The target is an HTH arsR-type domain-containing protein from the FCB group of bacteria.

Target sequence: MKDLEYGTISTKRLAEFLKAMANPVRLRILEELLRNPRCVTAIHEILGAKQPNISQHLSVLKNSGLILAERDGPYRCYYLRWPGLVKAVLEALSADWPETGIEEARSSFSKALKNRLDGIGS

Starting minibinder: DKPSLMMLRIYVIFLIQNPNMSKEEAEDALENIKKEARPSKEQLEKLKEALKIKDPKERNKKLIEELKAYIKELEKEQ

Predicted structure:
């Protein structure tokens, strides 16, 4: 945890986390775990019966280290190891980022092309 | 039926991880504690009383204190 608060993670470690997150179901699981710890039955209820392989998705997240599991008899319950990391990633990627300079650059290119064509005609 | 020591411990971790929860977030956490950890009615009332604390960090600290004390109480009963 210390390295994630004050330092940069390695690109290899970052790639491993991003790979584990790169799935709509797994992103949804992470979002729900930001709200509360959840046992597997709650995850099934929230995601619905239409989501196959929830156990496999949980295993991928657990093996990456992003989530932790505890057992209570036949039930497994999950929580985030680094909620700050998960929250920051989800917030950054889901935000409305304005495109910078693209429209202005495209307009200049179109004007330059038009001017060149008009010059040819003259 | 019985309180879940596992879920109570998980909720202590969750509260430590989220020290600045809004009142709405703290109320949602309490509803989940009620459902998943199944604390006694007496314990649930103590948690509800802690929700009245206005400052998020003090509220969170009080919730943690109450859960830790309850966990110790339940561990003695084993």
């Amino acid at each position: 945890m210390k390295d994630l608060e004050y330092g940069t993670i390695s690109t290899k470690r970052l790639a491993e986390f991003l790979k584990a997150m790169a799935n709509p179901v797994r992103l949804r699981i992470l979002e729900e775990l930001l709200r509360n710890p959840r046992c597997v039955t709650a995850i099934h209820e929230i995601l619905g019966a239409k989501q196959p392989n929830i156990s496999q998705h949980l295993s991928v997240l657990k093996n990456s280290g992003l989530i932790l599991a505890e057992r209570d008899g036949p039930y497994r319950c999950y929580y985030l190891r680094w909620p700050g990391l998960v929250k920051a990633v989800l917030e950054a990627l889901s935000a409305d980022w304005p495109e910078t300079g693209i429209e202005e650059a495209r307009s200049s290119f179109s004007k330059a092309l038009k001017n060149r064509l008009d010059g040819i005609g003259s | 039926d019985k309180p879940s020591l596992m879920m109570l411990r998980i909720y202590v971790i969750f509260l430590i991880q989220n020290p600045n929860m809004s009142k709405e977030e703290a109320e949602d956490a309490l509803e989940n504690i009620k459902k998943e950890a199944r604390p006694s009615k007496e314990q649930l009332e103590k948690l509800k009383e802690a929700l009245k604390i206005k400052d998020p960090k003090e509220r969170n600290k009080k919730l943690i204190e109450e859960l830790k004390a309850y966990i110790k109480e339940l561990e003695k009963e084993q």

Every structure and every effect on binding described here is a computed prediction, not a measurement.

We begin in the binder's first helix. With I10Y in place, the target is predicted to be engaged far worse than by the running best, here the starting design. The isoleucine rests against the target's P37, E70 and Y79, whereas with tyrosine the binder has no reliable placement. A long aromatic side chain probably does not fit that space, so I10 stays.

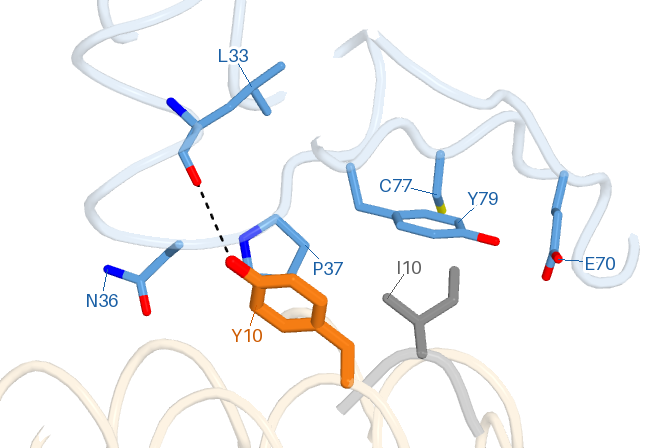
I10Y near target P37, E70 and Y79, with the old side chain in gray, the new one in orange and the target's residues in blue. Only one of the repeated predictions is pictured each time, with dashes for its possible hydrogen bonds; some don't hold up in repeat predictions, and the text doesn't count them.

Next is A29V, in the second helix, and the prediction is an improvement on the running best. Alanine only grazes target N36, and valine grazes R35 as well. Elsewhere, binder S4 gains a hydrogen bond to target D72 and binder F14 reaches target L34, while binder Y11 loses its hydrogen bond to N36. The extra bulk may help by adjusting how the helices sit. We carry A29V forward.

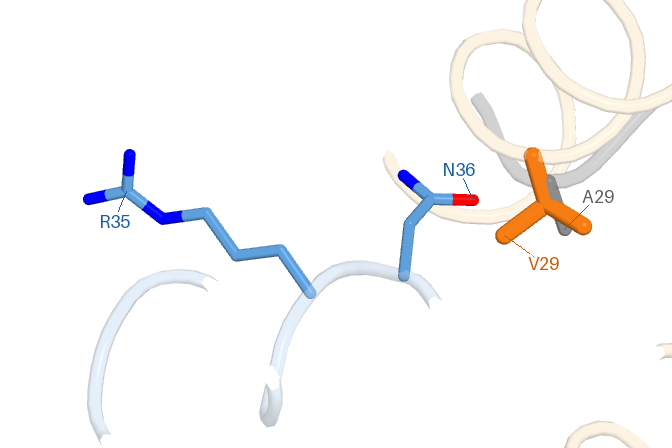
A29V beside target R35 and N36.

Computationally, the binder carrying M6V binds favorably compared with the running best. In the first helix, methionine lies across the target's strand residues E70, R71, D72 and C77, and valine keeps only R71 and D72. The contacts alone don't explain the gain, though a compact, less flexible side chain may settle more easily here. M6V joins A29V in the running best.

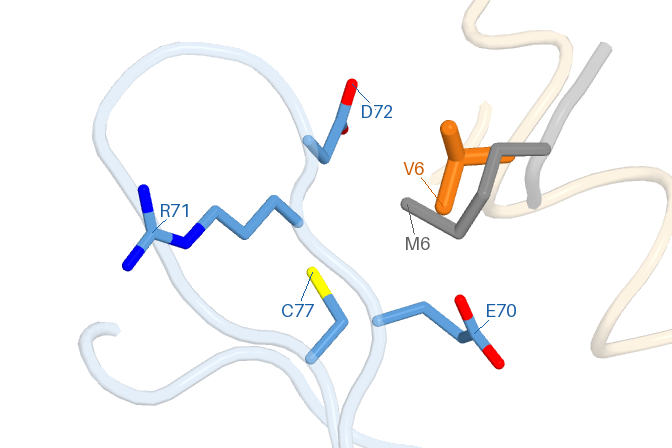
M6V with target E70, R71, D72 and C77.

The variant bearing V29H is expected to engage the target far less tightly than the running best does. Where valine brushes the target, histidine hydrogen-bonds to N36 and the backbone of R35, and binder Y11 regains its bond to N36. So added hydrogen bonds are no guarantee of a better design. Perhaps this spot has room for valine but not for a polar ring. We keep V29.

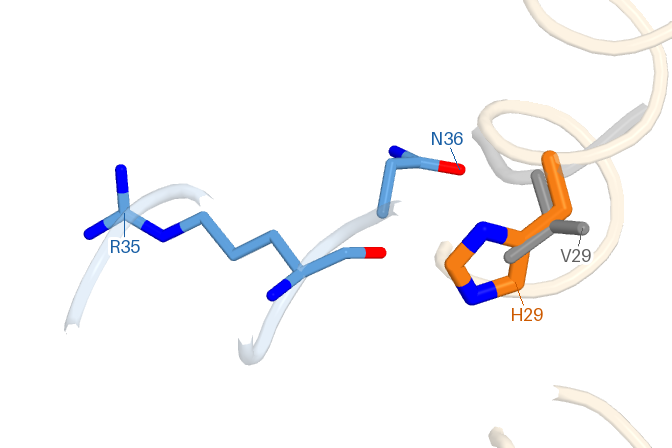
V29H next to target R35 and N36.

With N32D in the second helix, predicted engagement is far worse than for the running best. The asparagine leans on target N36, but the aspartate variant finds no dependable binding position. The two side chains are nearly the same size, which points to the new negative charge, or the loss of the amide's hydrogen-bond donor, as the likely cause.

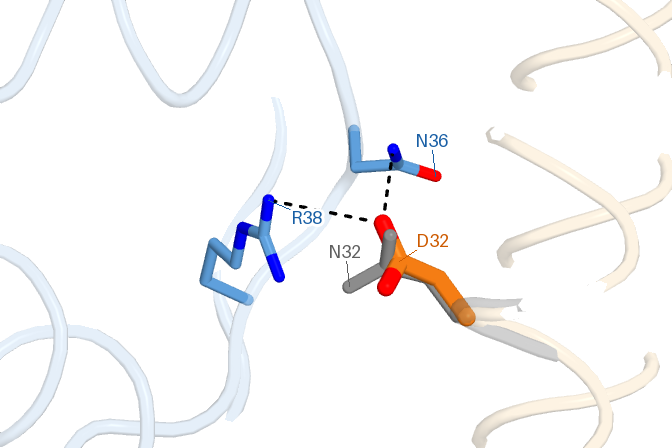
N32D with target N36 and R38.

For M7A, back in the first helix, the prediction is a large regression from the running best. Methionine lies against the target's P37, C39 and C77, while alanine makes no lasting contact. A long nonpolar side chain suits that greasy patch, and a lone methyl group presumably cannot reach it.

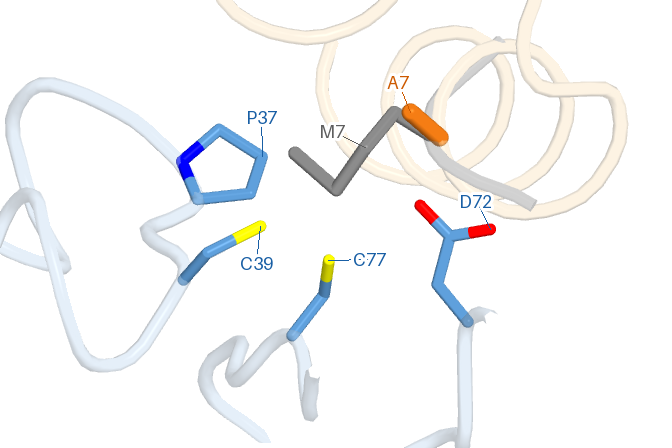
M7A with target P37, C39, D72 and C77.

In the calculations, the binder carrying I10G compares very unfavorably with the running best. The isoleucine's contacts with target P37, E70 and Y79 give way to an uncertain placement of the whole binder. Glycine removes the side chain and tends to loosen a helix. Taken with I10Y, this suggests the site needs filling, but by something of moderate size.

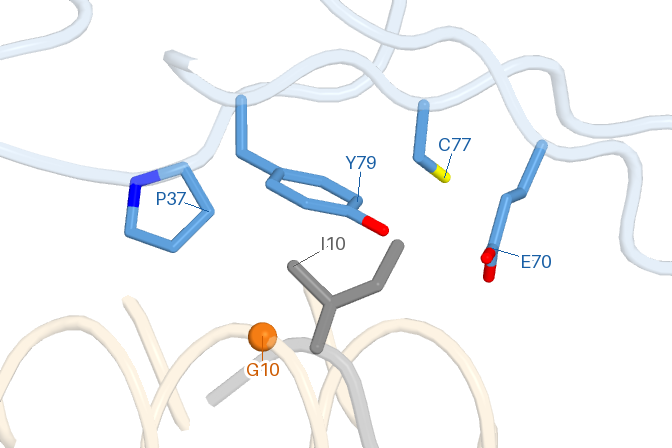
I10G with target P37, E70, C77 and Y79.

The binder bearing V6D is predicted to hold the target much less tightly than the running best does. Valine sits against target R71 and D72, and with aspartate no trustworthy complex emerges. The arginine might look like a partner, but the acidic E70 and D72 flank it. Charge repulsion is a plausible reason, and it fits with both uncharged residues, methionine and valine, being accommodated.

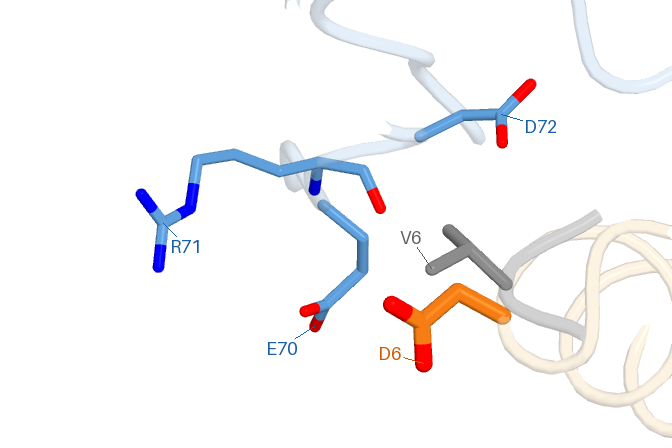
V6D facing target E70, R71 and D72.

With N32Q, the modelled engagement is worse than for the running best. Glutamine touches target N36 just as asparagine does, but binder V6 loses target R71. Keeping a neutral amide costs less than aspartate did, yet the extra methylene may nudge the binder out of position. N32 remains.

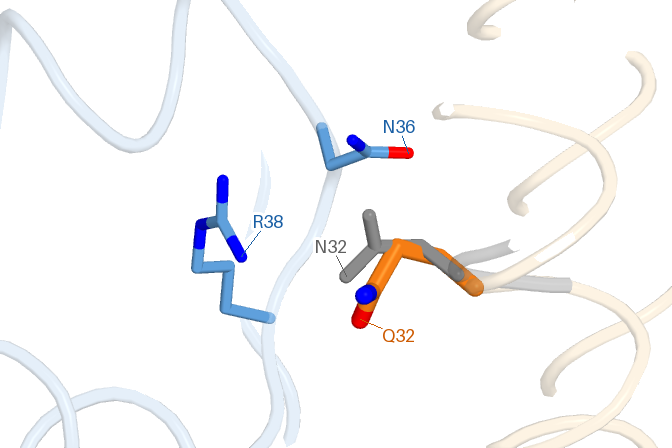
N32Q with target N36 and R38.

M7F comes out as a large predicted step back from the running best. Of the methionine's partners on the target, P37, C39 and C77, phenylalanine retains only C77. Binder V6 also loses target R71, and binder I13 loses target Y79. Being hydrophobic is apparently not enough: alanine seems too short, and a rigid ring seems unable to follow the surface as methionine does.

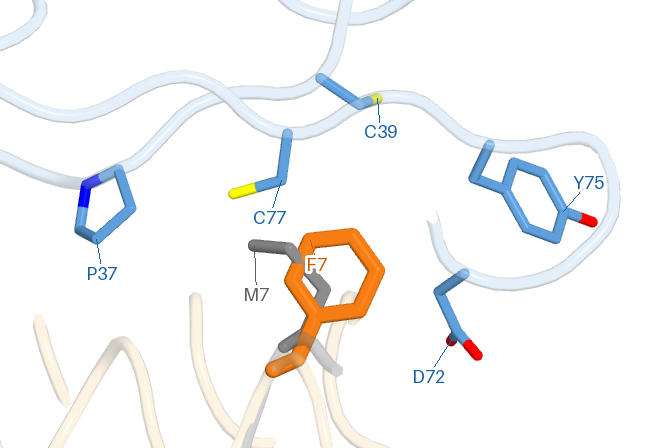
M7F with target P37, C39, D72, Y75 and C77.

Computationally, the binder carrying E36K, in its second helix, binds far less favorably than the running best. The glutamate only skims target C39 and A42, the lysine skims A42 and D72, and binder V6 slips off target R71. Such light contacts don't explain so large a drop. The charge reversal may matter, but we can't tell how.

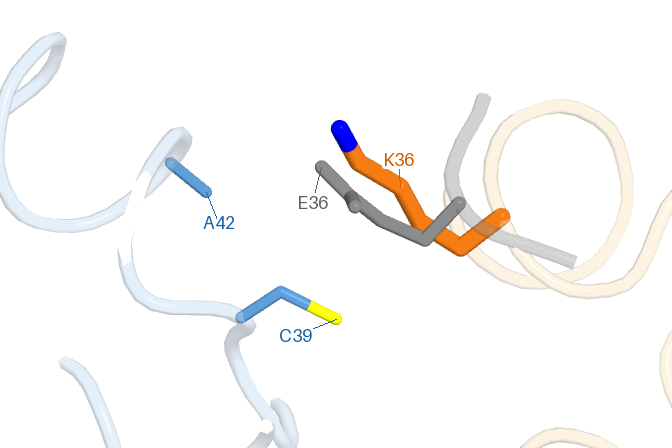
Binder mutation E36K near target C39 and A42.

The variant bearing Y11F, in the first helix, is expected to engage the target about as tightly as the running best does. Both rings rest on target P37, a familiar pairing of an aromatic side chain with proline. The hydroxyl seems dispensable, consistent with its bond to target N36 already being absent from the running best. With no gain, Y11 stays.

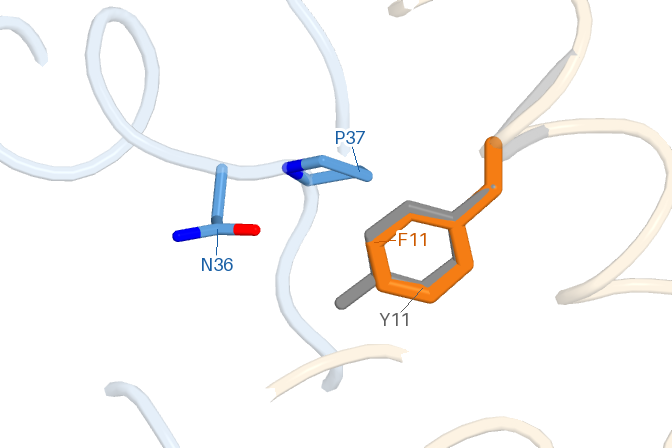
Y11F beside target N36 and P37.

With F14W in place, the target is predicted to be engaged far worse than by the running best. From the first helix, phenylalanine covers target L34, R35, N36 and P37, where a helix runs into a loop. Tryptophan loses L34 and keeps the rest, and binder Y11 again hydrogen-bonds to N36. The larger ring system probably cannot seat itself as snugly.

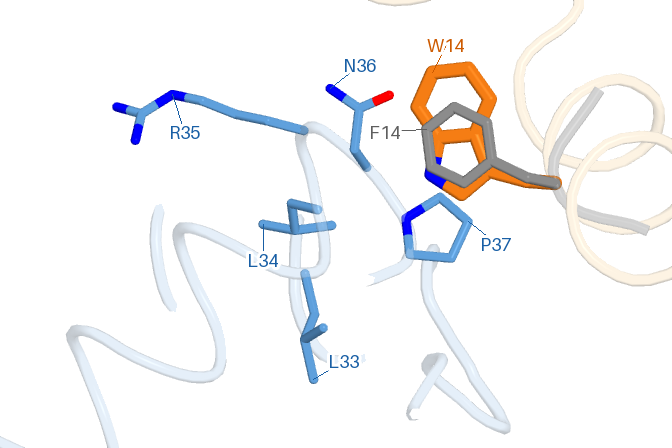
F14W against target L33, L34, R35, N36 and P37.

For I13Q, also in the first helix, we see a predicted regression from the running best. Isoleucine lies against target Y79, while glutamine holds no consistent contact. Binder V6 loses target R71 and D72, although binder E36 now rests on target C39 and binder R38 forms a salt bridge with target D72. These additions evidently don't compensate, and the tyrosine ring likely prefers a nonpolar neighbor.

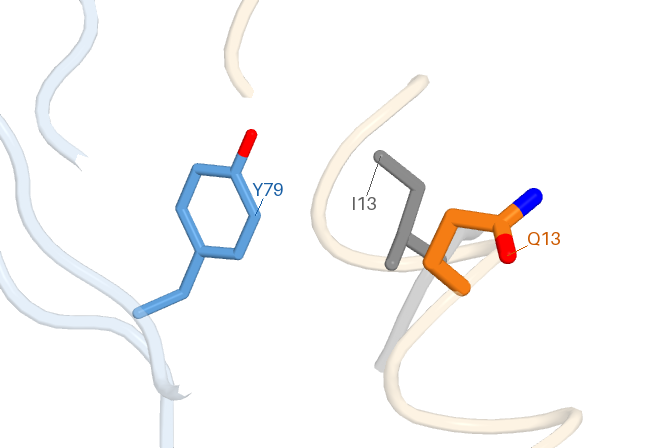
I13Q next to target Y79.

The binder carrying F14L is computed to bind very unfavorably compared with the running best. Leucine leaves the target's L34 to P37 stretch for Y79, and the whole binder shifts. Its K2 and P3 meet target Y75 and its V6 meets C77, while the S4 bond to target D72, the V6 contact with R71 and the Q17 contact with P83 disappear. Since tryptophan also fares poorly, phenylalanine's particular size and flat shape seem to anchor the arrangement.

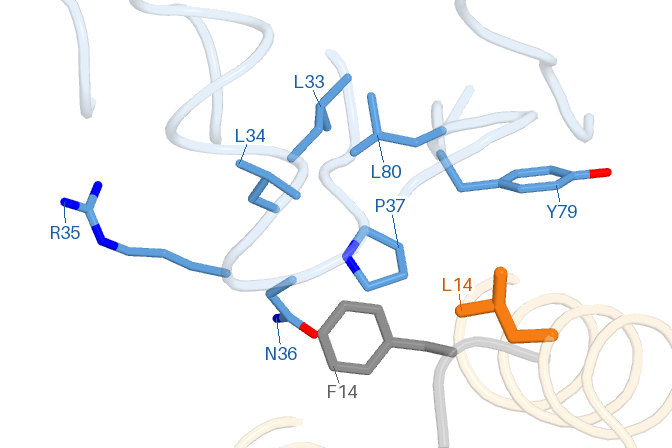
F14L with target L34, R35, N36, P37 and Y79.

The binder bearing Y11H is predicted to engage the target more tightly than the running best does. Histidine rests on target P37, as tyrosine and phenylalanine do, and binder N32 gains a hydrogen bond to the backbone of that proline. The smaller, polar ring may preserve the packing while letting N32 approach. Y11H is carried forward.

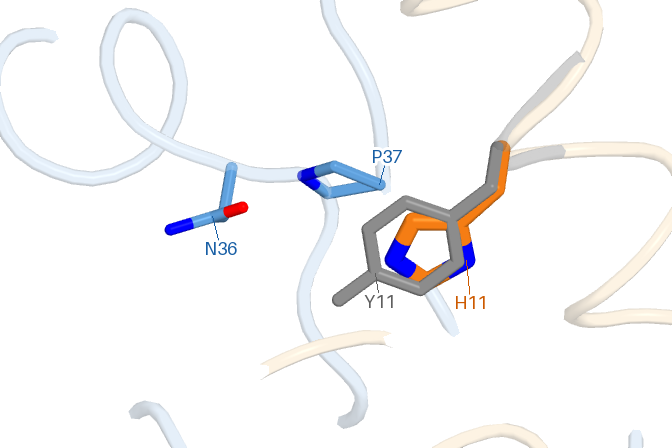
Y11H beside target N36 and P37.

The best design overall therefore combines M6V, Y11H and A29V. Its interface is confidently modelled, and it is predicted to bind far better than the starting design.

Final sequence: DKPSLVMLRIHVIFLIQNPNMSKEEAEDVLENIKKEARPSKEQLEKLKEALKIKDPKERNKKLIEELKAYIKELEKEQ

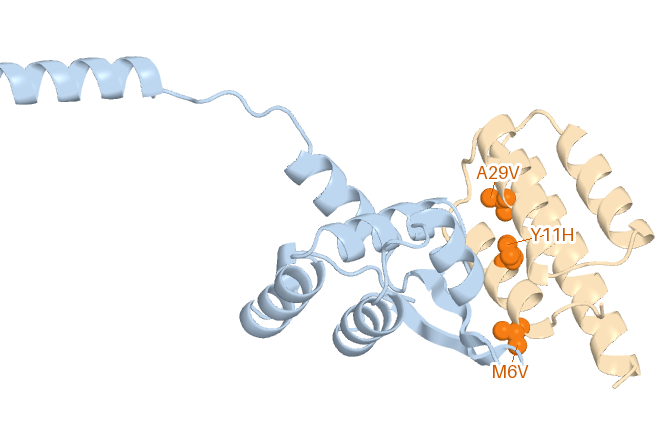
The whole final complex, with the target in pale blue, the binder in pale orange and the side chains that differ from the start as orange spheres.

So what does this target want? The predictions favor a binder helix that lays closely fitted, mostly nonpolar side chains over the target's L34 to C39 stretch and the neighboring strands. That means phenylalanine at binder position 14 over L34 to P37, isoleucine at 10 against P37, E70 and Y79, flexible methionine at 7 over P37, C39 and C77, and isoleucine at 13 on Y79. Position 6 does best with a compact valine against R71 and D72, and position 11 with a ring on P37, histidine being the best of those tried.

Around that core, the predictions favor valine at binder position 29, asparagine at 32 and glutamate over lysine at 36. Binder S4, Q17 and D28 hydrogen-bond to target D72, the L80 backbone and N36, respectively, though none was itself mutated. The calculations argue against enlarging or shrinking the side chains at 7, 10 and 14, against aspartate at 6 or 32, and against glutamine at 13 or 32 and histidine at 29. Here, a new hydrogen bond or salt bridge is not predicted to make up for a poorer fit.